# Substitutions in a minibinder against a VRR-NUC domain protein

The target is a VRR-NUC domain-containing protein from Muribaculaceae, and the sequence used may be one domain of it. Its site is a largely hydrophobic patch of strands, bordered by loops and an acidic helix end.

Target sequence: MAQRKYSKNAAESEKSLERYLCELTKAAGGLPLKYYNPNATGYPDRILLFPDGAVIWVEMKTAGQLPTSLQAERIRRLREDMGQTVYICDSRRKAEQIIDRWKNPRHPGGRGKKGGES

Starting binder, 66 residues: MSEDERILRRAKAGMRRSFRRFLERRKRSSSPEELRRYREIHERAAARMIESIEEAFREEERERRR

In silico complex, binder last:
């Protein structure tokens, strides 16, 4: 099965998705900071700060791309050892879901998640 | 204090609360010795993360200044 052919749907870069996530974060009243650590690679690209004190880490990917082994280990440590909320964002829809989950923590985004939610 | 600085302050406080809450959950499944070592490692890591968030905020401020 062919993957990664250039089509309009497959071409959106990590940078384009990152910009979109940042725009959504700002529109929700948050601050989408760029994480920078020159001495340690593999950490998520963005830290989102929200007015209620919530902090969300986001790893940016192109559609269907998985984290590298190092990125996966950094994410595991954040989640399992530091109690942090970490998402992987590989689409505009995912970016919207991330913000929506912050806005609506009691009501999962989308009613369709009932059949296969995570 | 600017609105962005209020957001930063609340985020730092929220991260400290999240870390504390996570440690409380681990107390139920860890020995006292394991919890002490775990706490030491994670307090250091949490402090580093808070420093990183503050540095990212200051870098964003510098980039907005013309």
């Amino acid at each position: 099965m062919a993957q990664r052919k250039y089509s309009k749907n497959a071409a959106e870069s990590e940078k384009s998705l990152e910009r979109y996530l940042c725009e959504l974060t700002k529109a929700a009243g948050g601050l989408p900071l760029k994480y920078y650590n020159p001495n340690a690679t593999g950490y998520p690209d963005r830290i989102l700060l929200f007015p209620d004190g919530a902090v969300i880490w986001v790893e940016m990917k192109t559609a269907g791309q998985l984290p590298t082994s190092l990125q996966a280990e950094r994410i595991r440590r954040l989640r399992e050892d530091m109690g942090q909320t970490v998402y992987i964002c590989d689409s505009r829809r995912k970016a919207e879901q991330i913000i929506d989950r912050w806005k609506n923590p009691r009501h999962p985004g989308g009613r369709g998640k009932k059949g296969g939610e995570s | 204090m600017s609105e962005d600085e209020r957001i930063l302050r609340r985020a730092k406080a929220g991260m400290r609360r999240s870390f504390r809450r996570f440690l409380e959950r681990r107390k139920r499944s860890s020995s006292p010795e394991e919890l002490r070592r775990y706490r030491e490692i994670h307090e250091r890591a949490a402090a580093r993360m808070i420093e990183s968030i503050e540095e990212a905020f200051r870098e964003e401020e510098r980039e907005r200044r013309r």

All structures and binding effects described here are computed predictions, not measurements.

The binder lays two helices across the site. On the first, Ile7 and Ala11 rest on target Leu49, and Phe19 on target Met82. On the second, Met49 sits against target Trp57, Leu78 and Met82, while Tyr38 and His42 hydrogen-bond to the backbone of target Asp81. Each variant is made from the current lead, the best design up to that point, and compared with it.

1. I7V+S52K+E60I on the target: probable impairment. Shortening binder Ile7 to valine keeps target Leu49 and adds Phe50, but gives up Leu31 and Pro51. Lys52 reaches target Asn37 as well as Tyr35, while Ile60, like the glutamate before it, only grazes target Leu33. Reduced hydrophobic coverage at position 7 may be the cost, though no substitution is isolated. The starting design remains the current lead.

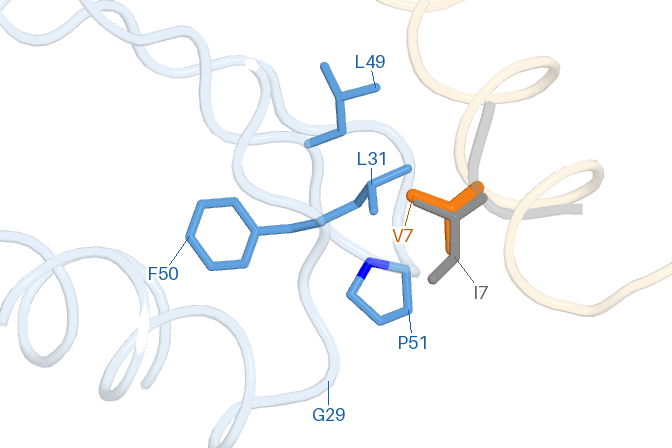
I7V near target Leu31, Leu49, Phe50 and Pro51, with the old side chain gray, the new one orange and target residues blue. The close-ups each come from a single predicted structure, whose polar contacts are dashed; the discussion ignores those that don't recur across predictions.

2. Applied to this binder, F22V is predicted to be beneficial for binding. Phe22, on the first helix, lies against target Glu80 and Asp81, whereas valine touches only Asp81. A bulky aromatic ring may be a poor neighbor for two carboxylates that favor water, although the contacts alone do not explain the gain. F22V is carried forward.

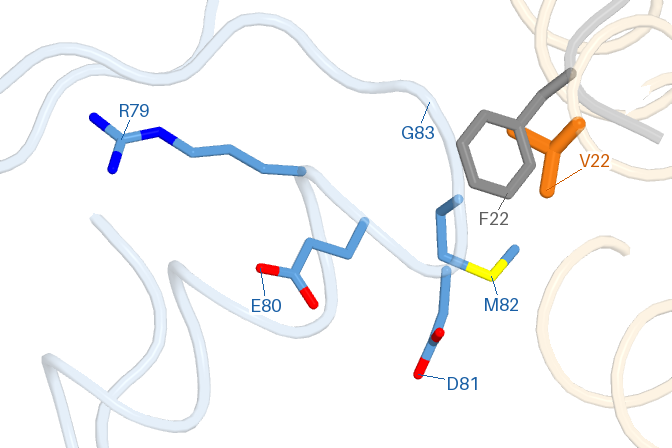
F22V beside target Glu80, Asp81 and Met82.

3. For V22S+A45V+I53R, the computed verdict is strongly detrimental. In the current lead, Val22, Ala45 and Ile53 touch target Asp81, Met82 and Ile47, respectively. The variant cannot be placed reliably, so its contacts are unknown. A plausible cause is that Arg53 brings a long, charged side chain onto the hydrophobic strands, but the other substitutions may contribute. None is kept.

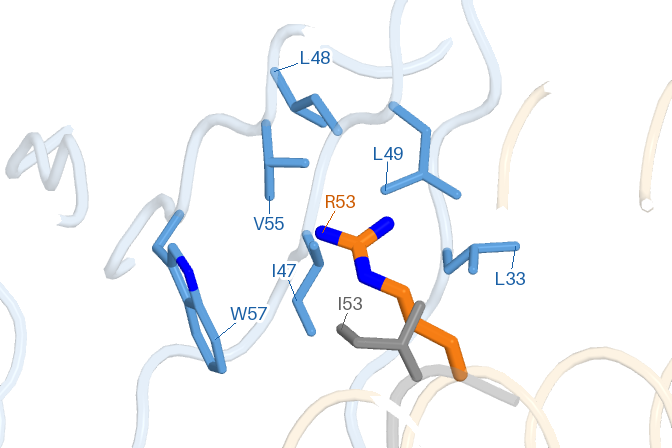
I53R, with the variant laid onto the earlier design's pose, near target Ile47, Leu49 and Trp57.

4. The modelled interaction of G14S+F19R+H42R loses strength against the current lead. Ser14 gains a hydrogen bond to the backbone of target Gly53, and Arg42 adds a salt bridge to target Asp81. However, Phe19 and His42 both cover target Met82, and the arginines largely abandon it. The new polar contacts apparently do not repay the lost nonpolar packing, and the variant is dropped.

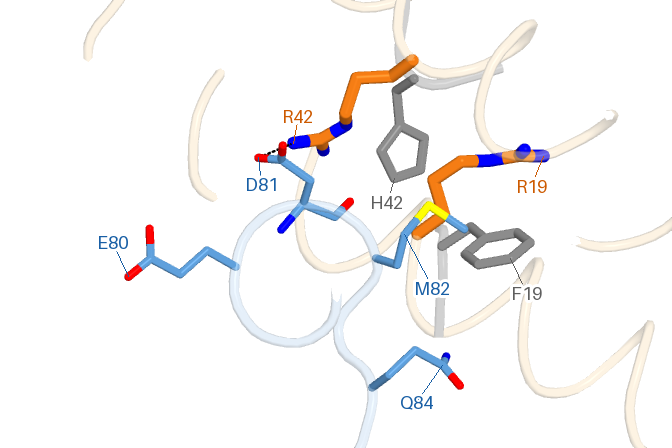
H42R and F19R around target Asp81 and Met82.

5. Our model suggests that I41Y+A45M+S52I enhances recognition of the target. All three lie on the second helix. Ile41 has no stable contact, whereas Tyr41 rests against target Asp81 and hydrogen-bonds to it. Met45 keeps target Met82 and extends to Tyr43, and Ile52 keeps target Tyr35 and adds Trp57. The larger side chains seem to fill unused space, though their separate shares are unknown. All three enter the current lead.

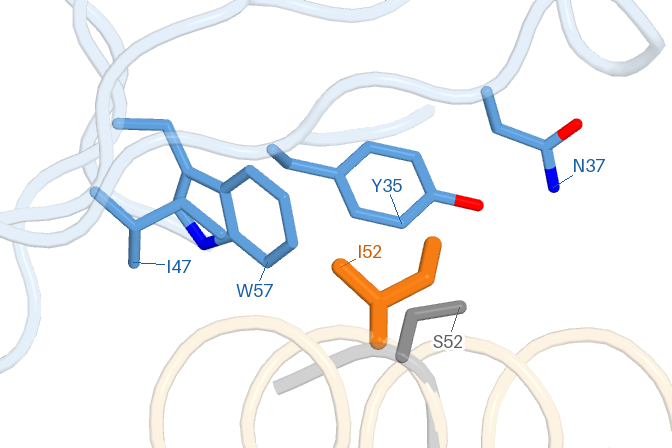
S52I next to target Tyr35 and Trp57.

6. Against the current lead, F19H+H42R+E60Y is predicted to give a poorer binder. Tyr60 spreads over target Leu31, Pro32 and Leu33, where glutamate meets only Leu33, and His19 stays on target Met82. Arg42 bonds to the backbone of target Asp81 but loses the histidine's contact with Met82. Since variant 4 also carries H42R, suspicion falls on arginine here, without proof. The current lead stands.

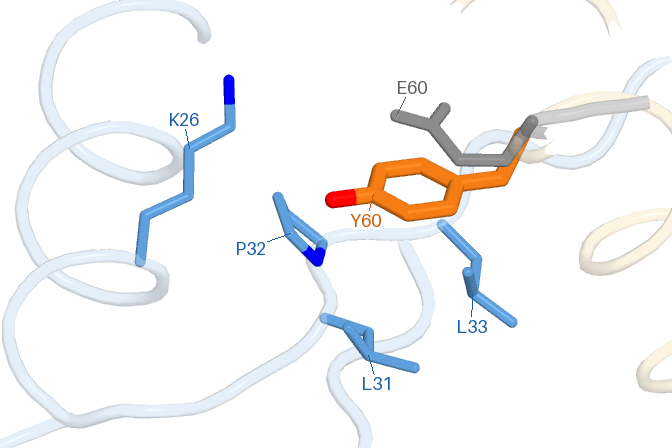
E60Y near target Lys26, Leu31, Pro32 and Leu33.

7. F19H+Y38V+E60Y on the target: probable wash. Tyr60 again covers target Leu31, Pro32 and Leu33. Meanwhile, Val38 loses the tyrosine's packing and backbone hydrogen bond at target Asp81, and His19 only brushes target Met82. A gain at one end of the interface may be cancelling losses at the other. Nothing is carried forward.

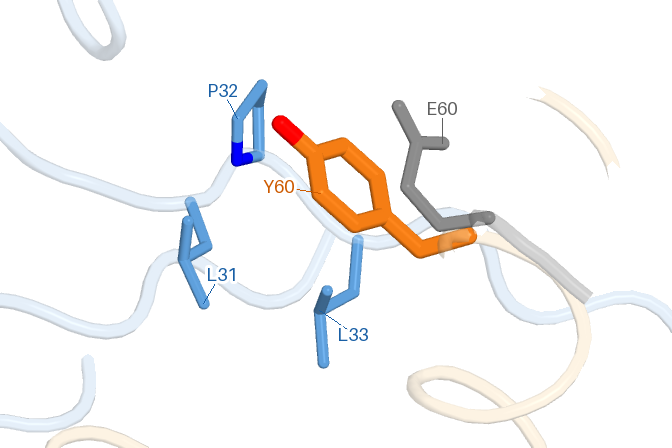
E60Y beside target Leu31, Pro32 and Leu33.

8. Applied to the current lead, L8H+I53V+E60Y is predicted to benefit binding. His8 settles against target Leu49, which leucine scarcely reaches. Val53 retains target Ile47 and adds Trp57, and Tyr60 makes the same broad contact as before. Binder Ile7 also picks up target Leu31 and Phe50. The ring at 60 may pay off now that Phe19, Tyr38 and His42 are intact, but the other two substitutions could equally be responsible. This variant becomes the current lead.

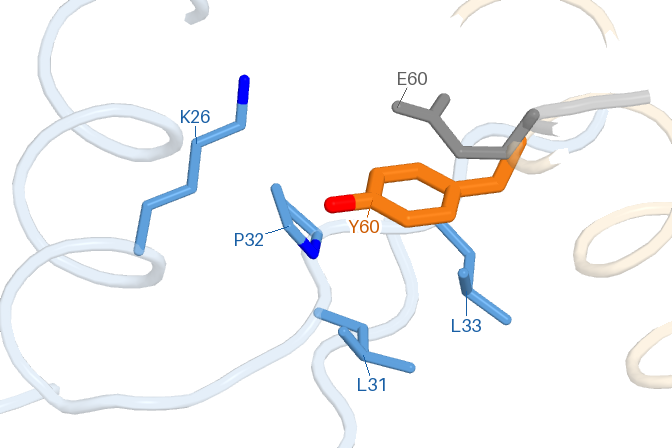
E60Y with target Lys26 and the stretch from Leu31 to Leu33.

9. For E59F, the computed verdict is inconsequential. Glu59, on the second helix, has no lasting contact, while phenylalanine reaches target Tyr36. That residue lies outside the main patch, where an added ring may stay too exposed to contribute much. The substitution is not kept.

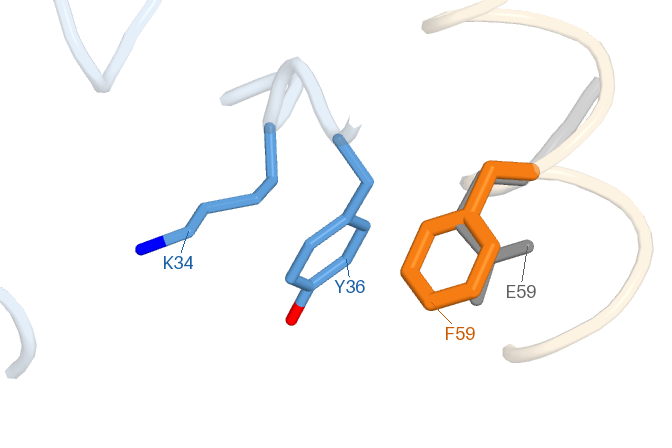
E59F near target Lys34 and Tyr36.

10. The interaction made by F19M+E55D+E59D is expected to keep about the strength of the current lead. Met19 takes over the phenylalanine's contact with target Met82, suggesting that another sizeable nonpolar side chain can serve here. Asp55 loses the glutamate's faint contact with target Tyr35 and Asn37, and position 59 remains unengaged. The current lead is unchanged.

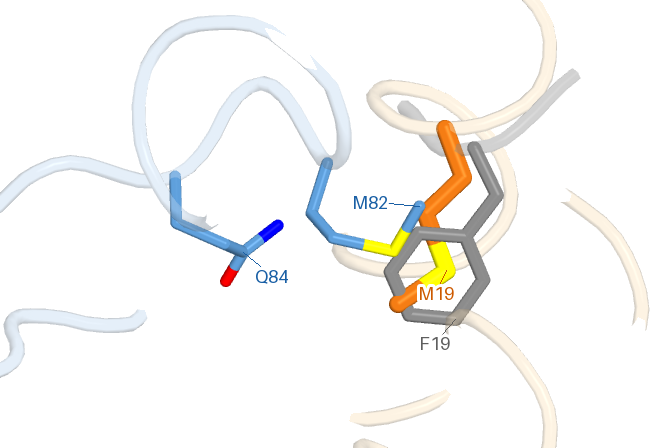
F19M beside target Met82 and Gln84.

11. Our model suggests that F19L+E55S+A56V severely hinders recognition of the target. The binder shifts, and none of the new side chains holds a stable contact. Position 19 leaves target Met82, position 56 leaves target Leu33, and binder Tyr38 and Tyr41 lose their hydrogen bonds to target Asp81. Branched valine may fit poorly where Ala56 sits close to the strand, but the shift obscures the cause. The variant is discarded.

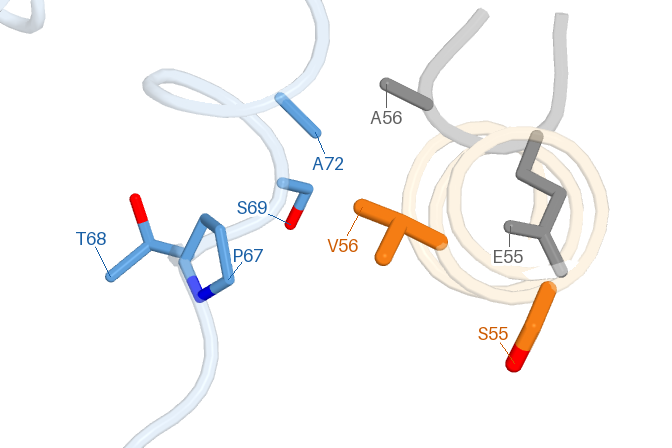
A56V and E55S, with the old binder laid onto the new pose, near target Pro67, Thr68, Ser69 and Ala72.

12. Against the current lead, E55L+A56I+F57I is predicted to give a far poorer binder. Binder Phe57 covers target Leu31 and Leu33, whereas Ile57 only skims Leu33. Ile56 adds target Tyr35 to the alanine's contact with Leu33, and Leu55 engages nothing. Elsewhere, binder Ile52 loses target Trp57. Both removal of the ring and branching at 56 are plausible causes. None of the three is kept.

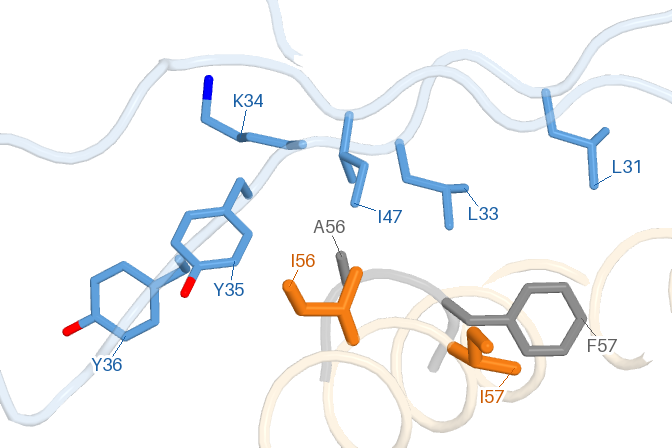
A56I and F57I near target Leu31, Leu33 and Tyr35.

13. M45K+I52A+Y60V on the target: probable impairment. Lys45 hydrogen-bonds to target Tyr43 but puts a positive charge near target Arg77, which methionine touches without repulsion. Ala52 no longer reaches target Trp57, and Val60 has only a slight hold on target Leu31, Pro32 and Leu33. Like charges and thinner packing may both count against it. The current lead stays.

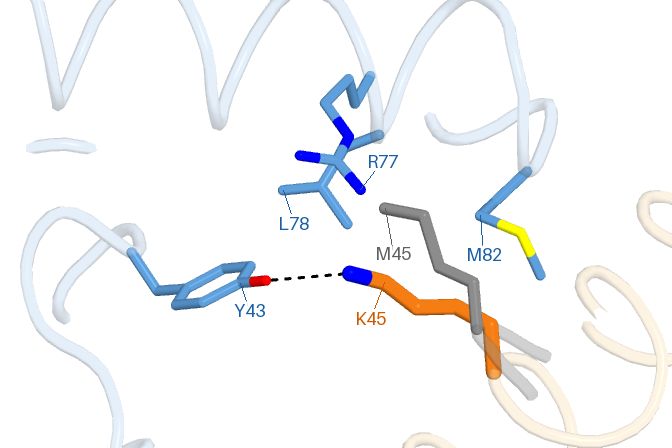
M45K among target Tyr43, Arg77, Leu78 and Met82.

14. Applied to this binder, Y41M+E59G+Y60F is predicted to be neutral for binding. Phe60 covers the same target residues as tyrosine, implying that the ring matters more than its hydroxyl. Met41 gives up the hydrogen bond to target Asp81, so that bond appears dispensable in this setting. Gly59, like glutamate, has no stable partner. The variant is not adopted.

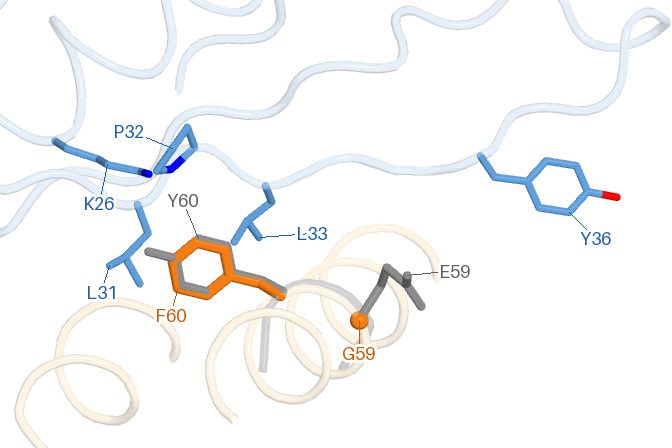
Y60F and E59G near target Leu31, Pro32, Leu33 and Tyr36.

15. For A56D, the computed verdict is inconsequential. Aspartate keeps target Leu33, adds Tyr35 and hydrogen-bonds to the backbone of Tyr36. Farther along the helix, binder Tyr41 and His42 lose hydrogen bonds to target Asp81, which may offset the gain. Position 56 thus appears able to take something larger than alanine, but the current lead retains Ala56.

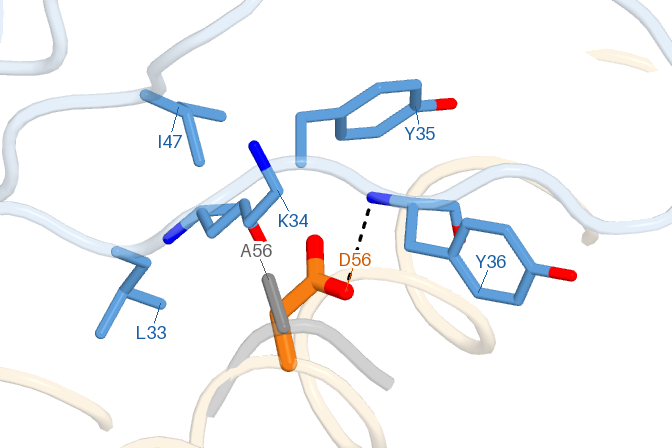
A56D beside target Leu33, Tyr35 and Tyr36.

16. The modelled interaction of V53W loses strength against the current lead. Tryptophan keeps target Ile47 and reaches Leu49, but loses the valine's contact with target Trp57. Binder Ile52 also parts from target Trp57, and binder Met49 from target Tyr43. The large ring probably props its neighbors away from the surface. Val53 stays.

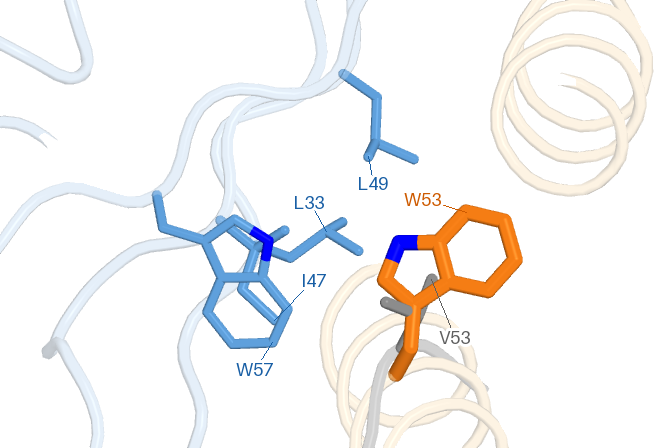
V53W among target Leu33, Ile47, Leu49 and Trp57.

17. Our model suggests that A11L+E55L+F57D greatly hinders recognition of the target. No dependable bound arrangement emerges, so only the old contacts offer clues. Ala11 sits directly on target Leu49, where leucine may be too bulky, and Asp57 replaces the ring over target Leu31 and Leu33 with a charge. Glu55 has only marginal contacts, though its loss could also matter. The variant is rejected.

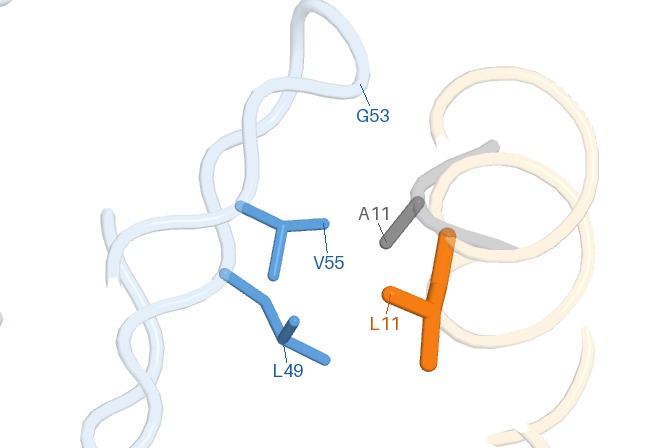
A11L near target Leu49, Gly53 and Val55.

The best design overall is variant 8, which carries L8H+F22V+I41Y+A45M+S52I+I53V+E60Y relative to the start. It is predicted to bind far better than the starting design, and its interface is modelled with confidence.

Final sequence: MSEDERIHRRAKAGMRRSFRRVLERRKRSSSPEELRRYREYHERMAARMIEIVEEAFREYERERRR

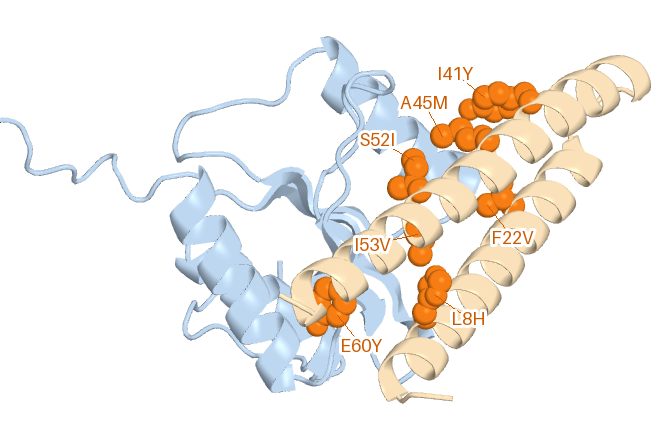
The whole final complex, with the target pale blue, the binder pale orange and side chains that differ from the start as orange spheres.

Against this target, the predictions favor closely fitted nonpolar coverage of the strands. The preferred design has aromatic rings at binder positions 57 and 60 over target Leu31 and Leu33, isoleucine at 52 against target Tyr35 and Trp57, and a modest aliphatic side chain at 53 on target Ile47. Binder Ile7, His8 and the small Ala11 cover target Leu49. Most of these preferences come from combined substitutions, so their individual weights are uncertain.

At the target's helix end, the predictions favor keeping Met82 enclosed by binder His42, Met45, Met49 and either phenylalanine or methionine at 19. Beside target Asp81, valine is preferred to phenylalanine at 22. Binder Arg26, Tyr38 and Tyr41 give that aspartate polar partners, although Tyr41 appears replaceable.

The changes to avoid are tryptophan at 53 and, less certainly, arginine at 19, 42 or 53, lysine at 45, added bulk at 11, valine or isoleucine at 56, and loss of the ring at 57. Uncharged replacements for Glu55 also appear only in much poorer variants. Extra hydrogen bonds or salt bridges bring no predicted gain in variants that give up hydrophobic packing.